# Nanobody variants against an S24 family peptidase

The starting design was a nanobody set against an S24 family peptidase from Faecalibacterium prausnitzii (possibly one domain of it), touching it through all three CDR loops and the framework.

Target: MDGMEPRYHSGQIVWVKRCEELECGDIGIFVYDDCGYLKKYDEHTPDKSQAELLTDSYGVVHNQPVLVSLNTKYSPILISPEQRFEVVGKVLN

Starting nanobody: QVQLVESGGGLVQPGGSLRLSCAASRSISSDYYWGWYRQAPGKERESVASHFPGLFTEYADSVKGRFTISRDNAKNTVYLQMNSLKPEDTAVYYCTTNDMYYGDPSWGQGTQVTVSS

A model of the two together, with the target as the first chain:
């Protein structure tokens, strides 16, 4: 519903930088599985079911991207490597 | 549950223009994402335009400079202005919208755009 509200008010200028990578704690805009999101970027150690998909040819398990809501009543979104995921930009303010 | 209805498709000559409309059945919050997608026969659906109101708009490289998304909040409608149309733009065009926090998208049924001599 109003998950943007304290951040984006009438008259507020929002600055977005195009980029393809974020650091944990950055606020970004994303397209994941044909849905658009405004979320905080984070990474978690994947659970067993996801770990196999995130293991490279050298046996290294990579962290799973996680989209975390600014409003804590919304659950995090764990990014599956099987779905299209695009970082559209970084919110600077 | 919002319902979306696309309109404005049709047959047009190369170089022509069309404006697609996507009307929502109810008022849509300013924090909803809007997307335009298209699918040609035998091809996968592809993104055409992604609109984050008040934040950012992105277009597929193949349509940049030719297509423009806009919104009329009073009419609960999003538009896709398509100029300099090419035969390669022939497809069924779909609009979609979702709450940027939940996801859970709504999709229209699509409108056919055909660009042919």
């Amino acid at each position: 519903m109003d998950g943007m509200e304290p951040r984006y008010h009438s008259g507020q200028i929002v600055w977005v930088k195009r980029c393809e990578e974020l650091e944990c704690g950055d606020i970004g805009i994303f397209v994941y599985d044909d849905c658009g999101y405004l979320k905080k970027y984070d990474e978690h150690t994947p659970d067993k079911s996801q770990a196999e998909l995130l293991t490279d040819s050298y046996g290294v398990v990579h962290n799973q991207p996680v989209l975390v809501s600014l409003n804590t009543k919304y659950s995090p979104i764990l990014i599956s490597p099987e779905q299209r995921f695009e970082v559209v930009g970084k919110v600077l303010n | 549950q919002v319902q979306l209805v696309e309109s404005g498709g049709g047959l047009v000559q190369p170089g022509g223009s069309l404006r697609l409309s996507c009307a929502a059945s109810r008022s849509i919050s300013s924090d909803y994402y809007w997307g335009w997608y298209r699918q040609a026969p035998g091809k996968e659906r592809e993104s055409v335009a992604s609109h984050f109101p008040g934040l950012f708009t992105e277009y597929a490289d193949s349509v940049k400079g030719r297509f423009t998304i806009s919104r009329d909040n009073a009419k609960n409608t999003v538009y896709l202005q398509m100029n300099s149309l090419k035969p390669e733009d022939t497809a069924v065009y779909y609009c979609t919208t979702n709450d940027m926090y939940y996801g859970d998208p709504s999709w229209g049924q699509g409108t056919q755009v055909t660009v042919s001599s």

CDR2 covered a hydrophobic patch around target Ile29, CDR3 ran along the target's Cys35 to Lys39 strand, and framework Arg45 formed a salt bridge with target Asp34. Numbering is sequential along each chain.

Every statement about binding is a prediction from a modeled interface; neither structures nor outcomes were measured. Each mutant was made from the incumbent, the best nanobody so far.

## 1. Tyr33 to Phe

Tyr33 in CDR1 rested on target Cys35 and Gly36. Phe was predicted to leave binding about the same and was not kept. It held both contacts, suggesting that the hydroxyl added little.

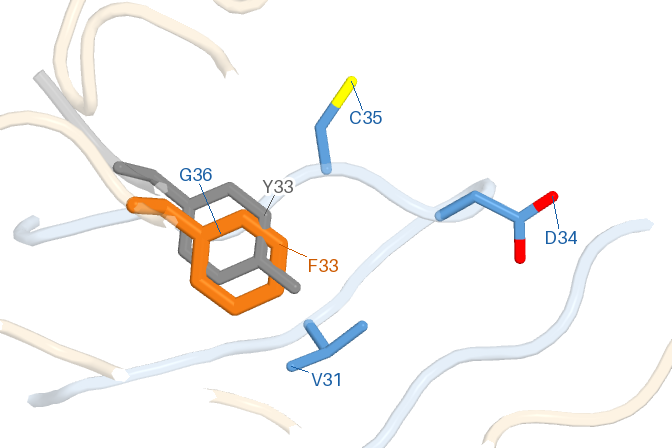
Tyr33 (gray) to Phe (orange), with target Cys35 and Gly36 (blue). In every panel, a dashed line is a polar contact in that particular model; the discussion ignores those that don't recur across predictions.

## 2. Tyr102 to Arg

Tyr102 in CDR3 lay against target Tyr74. Arg was predicted to boost binding, and this mutant became the incumbent. The partner remained Tyr74, whose aromatic ring may favor a positively charged neighbor.

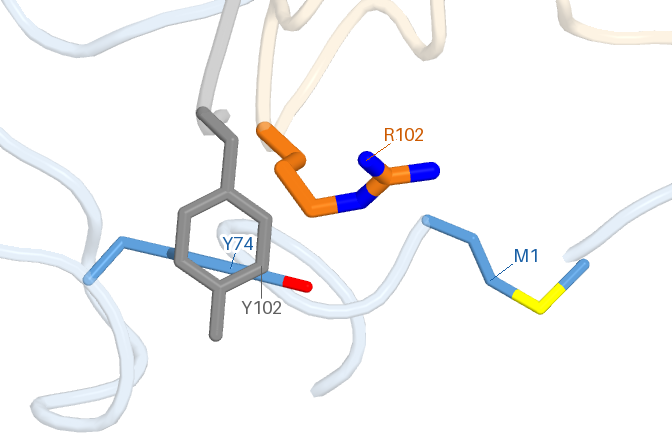
Tyr102 to Arg, with target Met1 and Tyr74.

## 3. Phe52 to Val

Phe52 in CDR2 covered target Ile29, Val31 and Gly36. Val was predicted to diminish binding sharply. No reliable pose emerged, perhaps because the short side chain could not fill the ring's space.

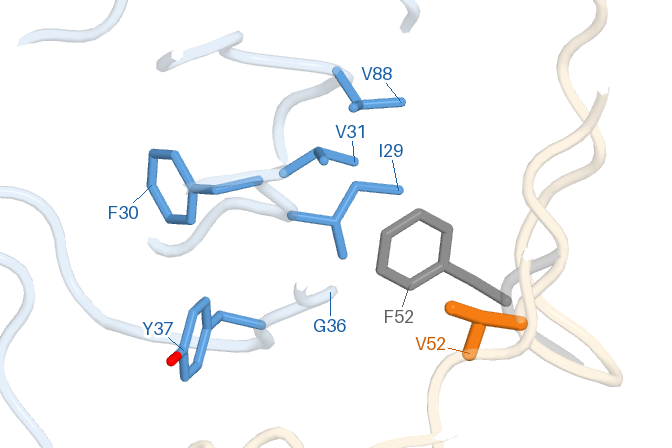
Phe52 to Val, overlaid on the earlier pose, with target Ile29, Val31 and Gly36.

## 4. Glu58 to Val and Tyr101 to Ser

Glu58 in CDR2 sat near the like-charged target Glu86. Tyr101 in CDR3 touched target Met1 through Met4, Leu38 and Tyr74, and its backbone hydrogen-bonded to Lys39. Together the replacements were predicted to boost binding, and both were carried forward.

Val58 met target Val88. Ser101 retained target Met1, Tyr74 and Lys39 while adding hydrogen bonds to the backbone of Asp2 and Gly3. Elsewhere, binder Asp31 bonded to the target's Met1 backbone, and binder Phe52 reached target Val88. Reduced repulsion and new hydrogen bonds may both have helped, but neither replacement was tested alone.

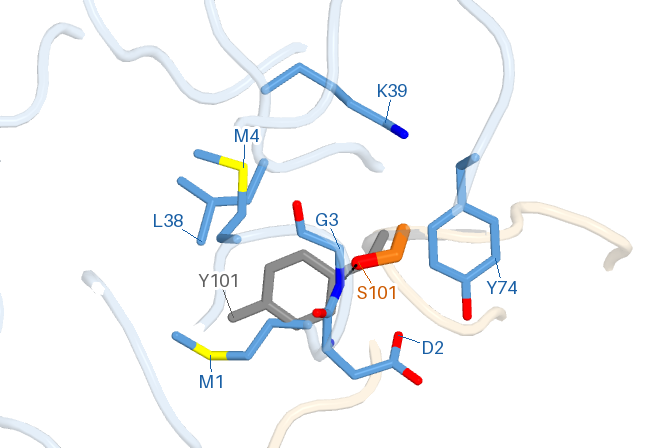
Tyr101 to Ser, with target Asp2, Gly3, Lys39 and Tyr74.

## 5. Asn98 to Arg

Asn98 in CDR3 touched target Cys35 and hydrogen-bonded to the Gly36 backbone. With Arg, predicted binding was greatly diminished. The nanobody could not be placed reliably; the long, charged side chain probably could not reproduce that close polar fit.

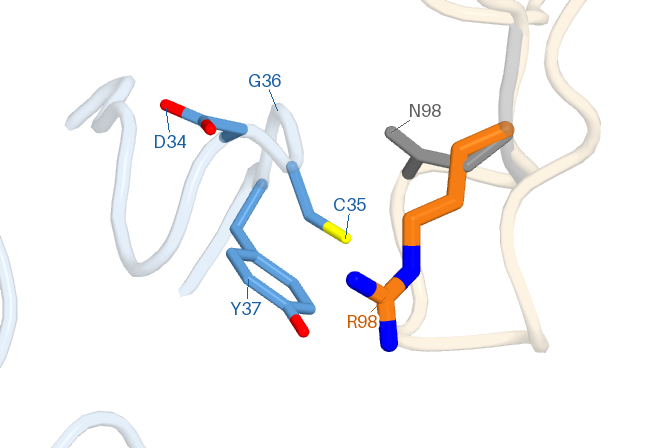
Asn98 to Arg, overlaid on the earlier pose, with target Cys35 and Gly36.

## 6. Asn98 to Ile

The same Asn, bonded to target Gly36, was replaced with Ile. This too was predicted to diminish binding severely. The pose shifted, putting Ile98 against target Ile29, Gly36 and Tyr37. Hydrophobic contact apparently could not substitute for the hydrogen bond.

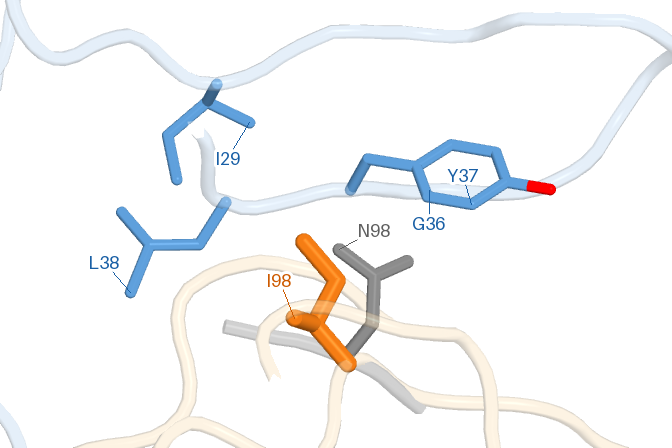
Asn98 to Ile, the old binder overlaid on the new pose, with target Ile29, Gly36 and Tyr37.

## 7. Leu55 to Ile

Leu55 in CDR2 leaned on target Val14 and Val16. Predicted binding hardly moved with Ile, so Leu stayed. The similarly hydrophobic isomer kept both contacts, while binder Met100 traded packing against target Leu38 for Gly36.

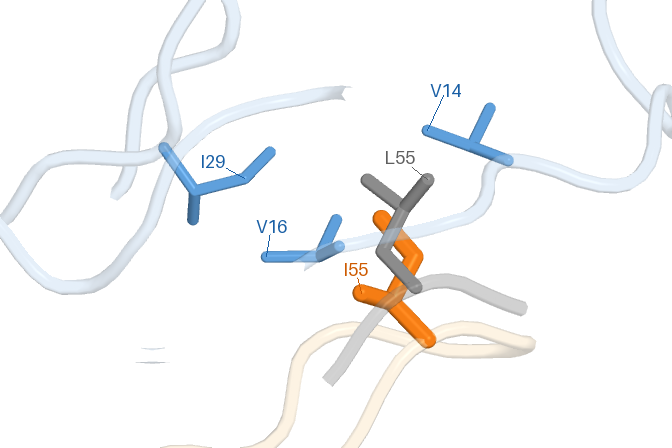
Leu55 to Ile, with target Val14, Val16 and Ile29.

## 8. Ser30 to Tyr and Asp99 to Ser

Ser30 in CDR1 grazed target Ser10, and Asp99 in CDR3 lay near the like-charged target Asp2. The pair made no clear difference to predicted binding and was dropped. Tyr30 reached target His9, and Ser99 brushed target Gly36. The added contact and removed charge either mattered little or were offset.

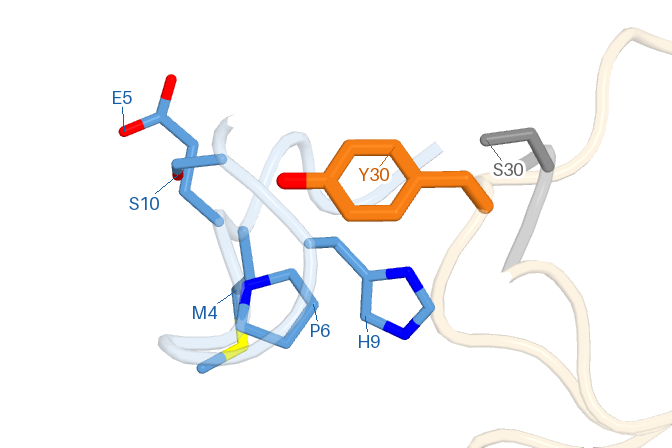
Ser30 to Tyr, with target His9 and Ser10.

## 9. Ser30 to Gly

Ser30, in marginal contact with target Ser10, lost its side chain. Binding was predicted to stay level, and the incumbent stood. Gly30 had no lasting target contact, consistent with a peripheral position.

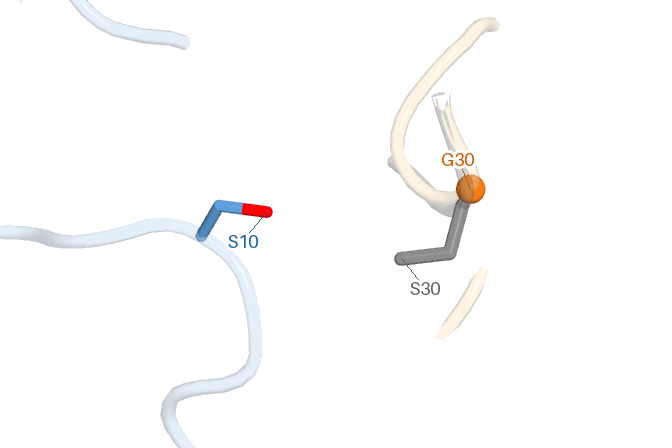
Ser30 to Gly, with target Ser10.

## 10. Asn98 to Asp

Asp replaced the Asn that met target Cys35 and Gly36. Despite its similar shape, it was predicted to diminish binding steeply, and no dependable pose was found. Asp lacks the amide's hydrogen-bond donor and may also have been repelled by target Asp34.

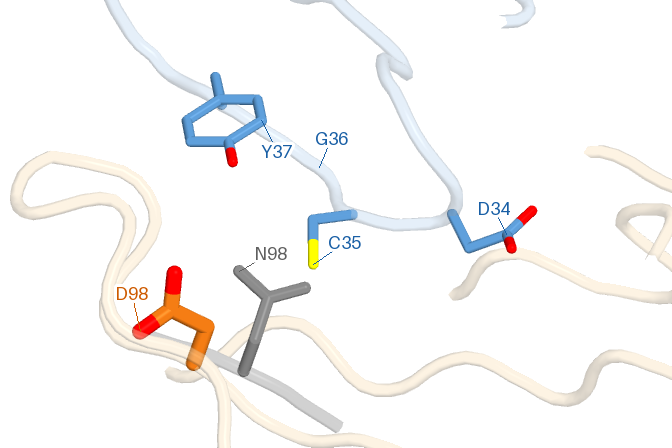
Asn98 to Asp, with target Asp34, Cys35 and Gly36.

## 11. Phe52 to Tyr

Phe52 now contacted target Ile29, Val31, Gly36 and Val88. Adding a hydroxyl was predicted to diminish binding greatly. Tyr52 kept only Ile29, and among other shifts binder Tyr33 lost target Cys35. The hydrophobic site seemed unable to accommodate the extra polar group.

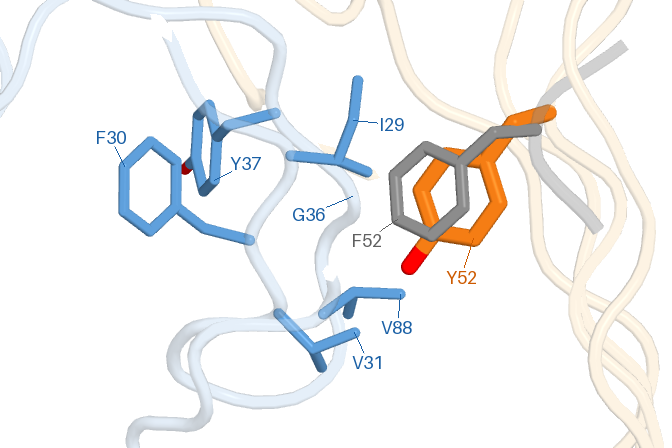
Phe52 to Tyr, with target Ile29, Val31, Gly36 and Val88.

## 12. Asp31 to Ile

Asp31 in CDR1 touched target Met1 and hydrogen-bonded to its backbone. Ile sharply diminished predicted binding. It found no stable partner, binder Glu44 lost its salt bridge to target Arg84, and binder Phe56 left target Ile29. The hydrogen bond may have steadied the wider interface.

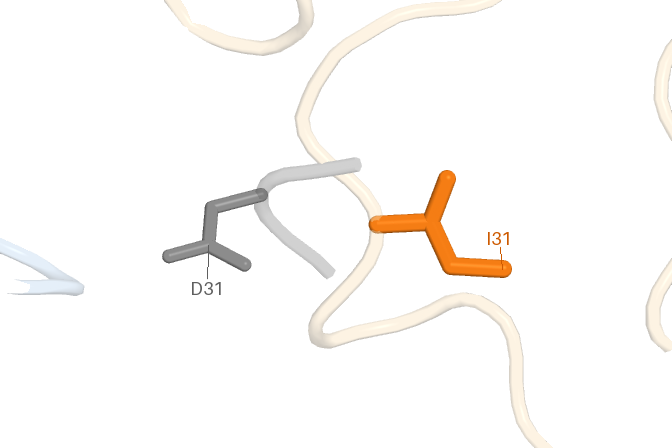
Asp31 to Ile, the old binder overlaid on the new pose, with no target residue near enough to draw.

## 13. Tyr33 to Glu

The ring of Tyr33 lay over target Cys35 and Gly36. Glu was predicted to diminish binding heavily, leaving no trustworthy pose. Since Phe had been tolerated, the likely causes were loss of the ring and a negative charge near target Asp34.

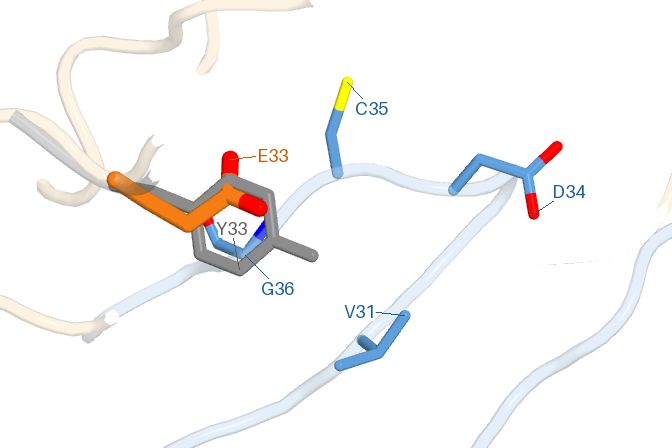
Tyr33 to Glu, with target Asp34, Cys35 and Gly36.

## 14. Phe52 to Asn

Phe52, seated among target Ile29, Val31, Gly36 and Val88, became a small amide. Predicted binding was again greatly diminished. Asn52 retained only Ile29. Taken with Val and Tyr, this suggested that the site needed both the ring's shape and its nonpolar character.

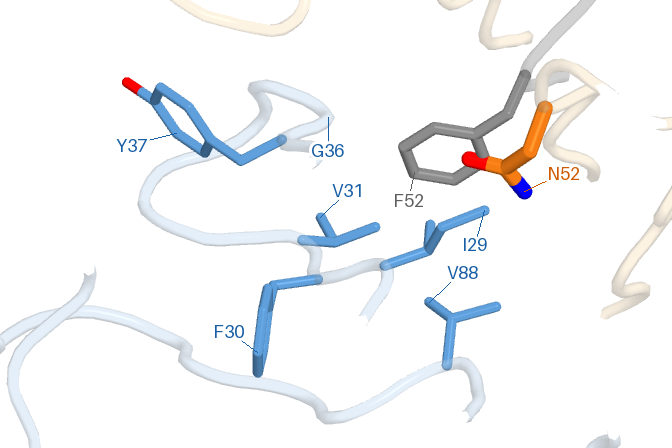
Phe52 to Asn, with target Ile29, Val31 and Val88.

## 15. Phe56 to Val

Phe56 in CDR2 spanned target Val16, Arg18, Ile29 and Val88. Val was predicted to boost binding and joined the incumbent. It touched only Ile29, but binder Leu55 gained target Ile29 and binder Val58 gained target Arg18. The smaller side chain may have let its neighbors settle closer.

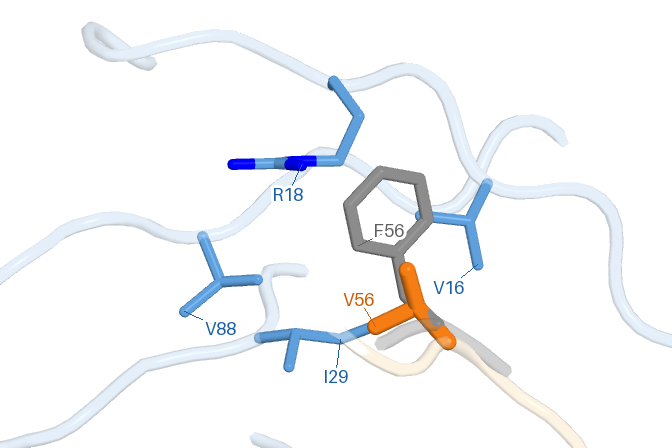
Phe56 to Val, with target Val16, Arg18, Ile29 and Val88.

## 16. Gly103 to Leu

Gly103 in CDR3 skimmed target Tyr37. Leu was predicted to diminish binding severely. It reached target Tyr37 and Ile77, and some contacts formed elsewhere, but binder Asp31, Val56 and Ser101 lost their packing against target Ser10, Ile29 and Met1, respectively. The loop may have needed glycine's small size or flexibility.

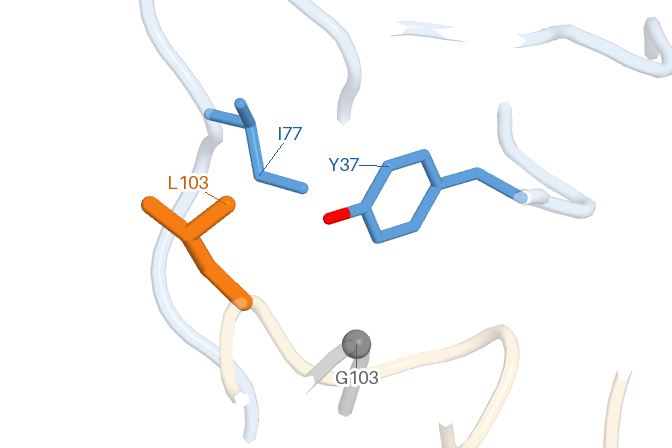
Gly103 to Leu, with target Tyr37 and Ile77.

## 17. Leu55 to Ile

Now beside Val56, Leu55 touched target Val14 and Ile29. Ile again left predicted binding essentially unchanged and was not adopted. It added target Val16, a gain perhaps canceled as binder Val56 and Val58 lost target Ile29 and Val88, respectively.

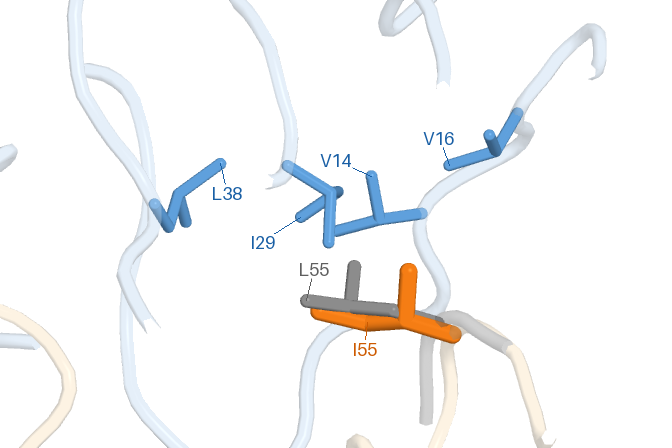
Leu55 to Ile, with target Val14, Val16, Ile29 and Leu38.

## The best design and what the target favored

The best design carried Phe56 to Val, Glu58 to Val, Tyr101 to Ser and Tyr102 to Arg. Together they were predicted to boost binding greatly over the start, with a confidently modeled interface.

Final nanobody: QVQLVESGGGLVQPGGSLRLSCAASRSISSDYYWGWYRQAPGKERESVASHFPGLVTVYADSVKGRFTISRDNAKNTVYLQMNSLKPEDTAVYYCTTNDMSRGDPSWGQGTQVTVSS

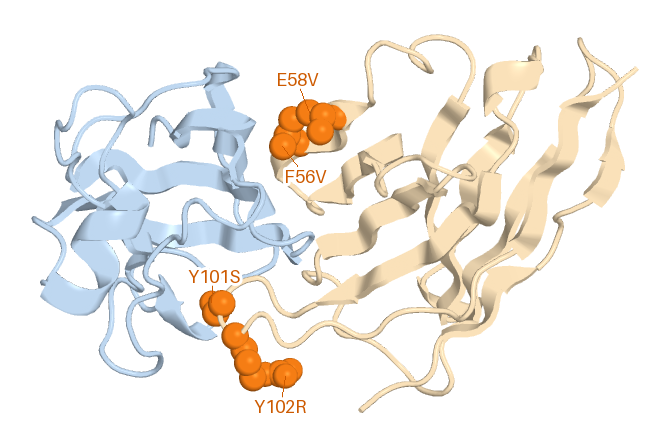
The final complex, with the target pale blue, the binder pale orange and the replaced side chains as orange spheres.

The predictions favored Phe at binder position 52 over the target's hydrophobic patch, an aromatic ring at 33, and hydrogen bonds to the target backbone from Asn98 and Asp31. Around these, they favored aliphatic side chains in CDR2 (Leu or Ile at 55, Val at 56), Arg at 102, and Val58 with Ser101 as a pair. Position 30 was tolerant.

They argued against shrinking Phe52 or making it polar, placing acids at 33 or 98 near target Asp34, giving up the hydrogen bonds at 31 or 98, and adding bulk at Gly103.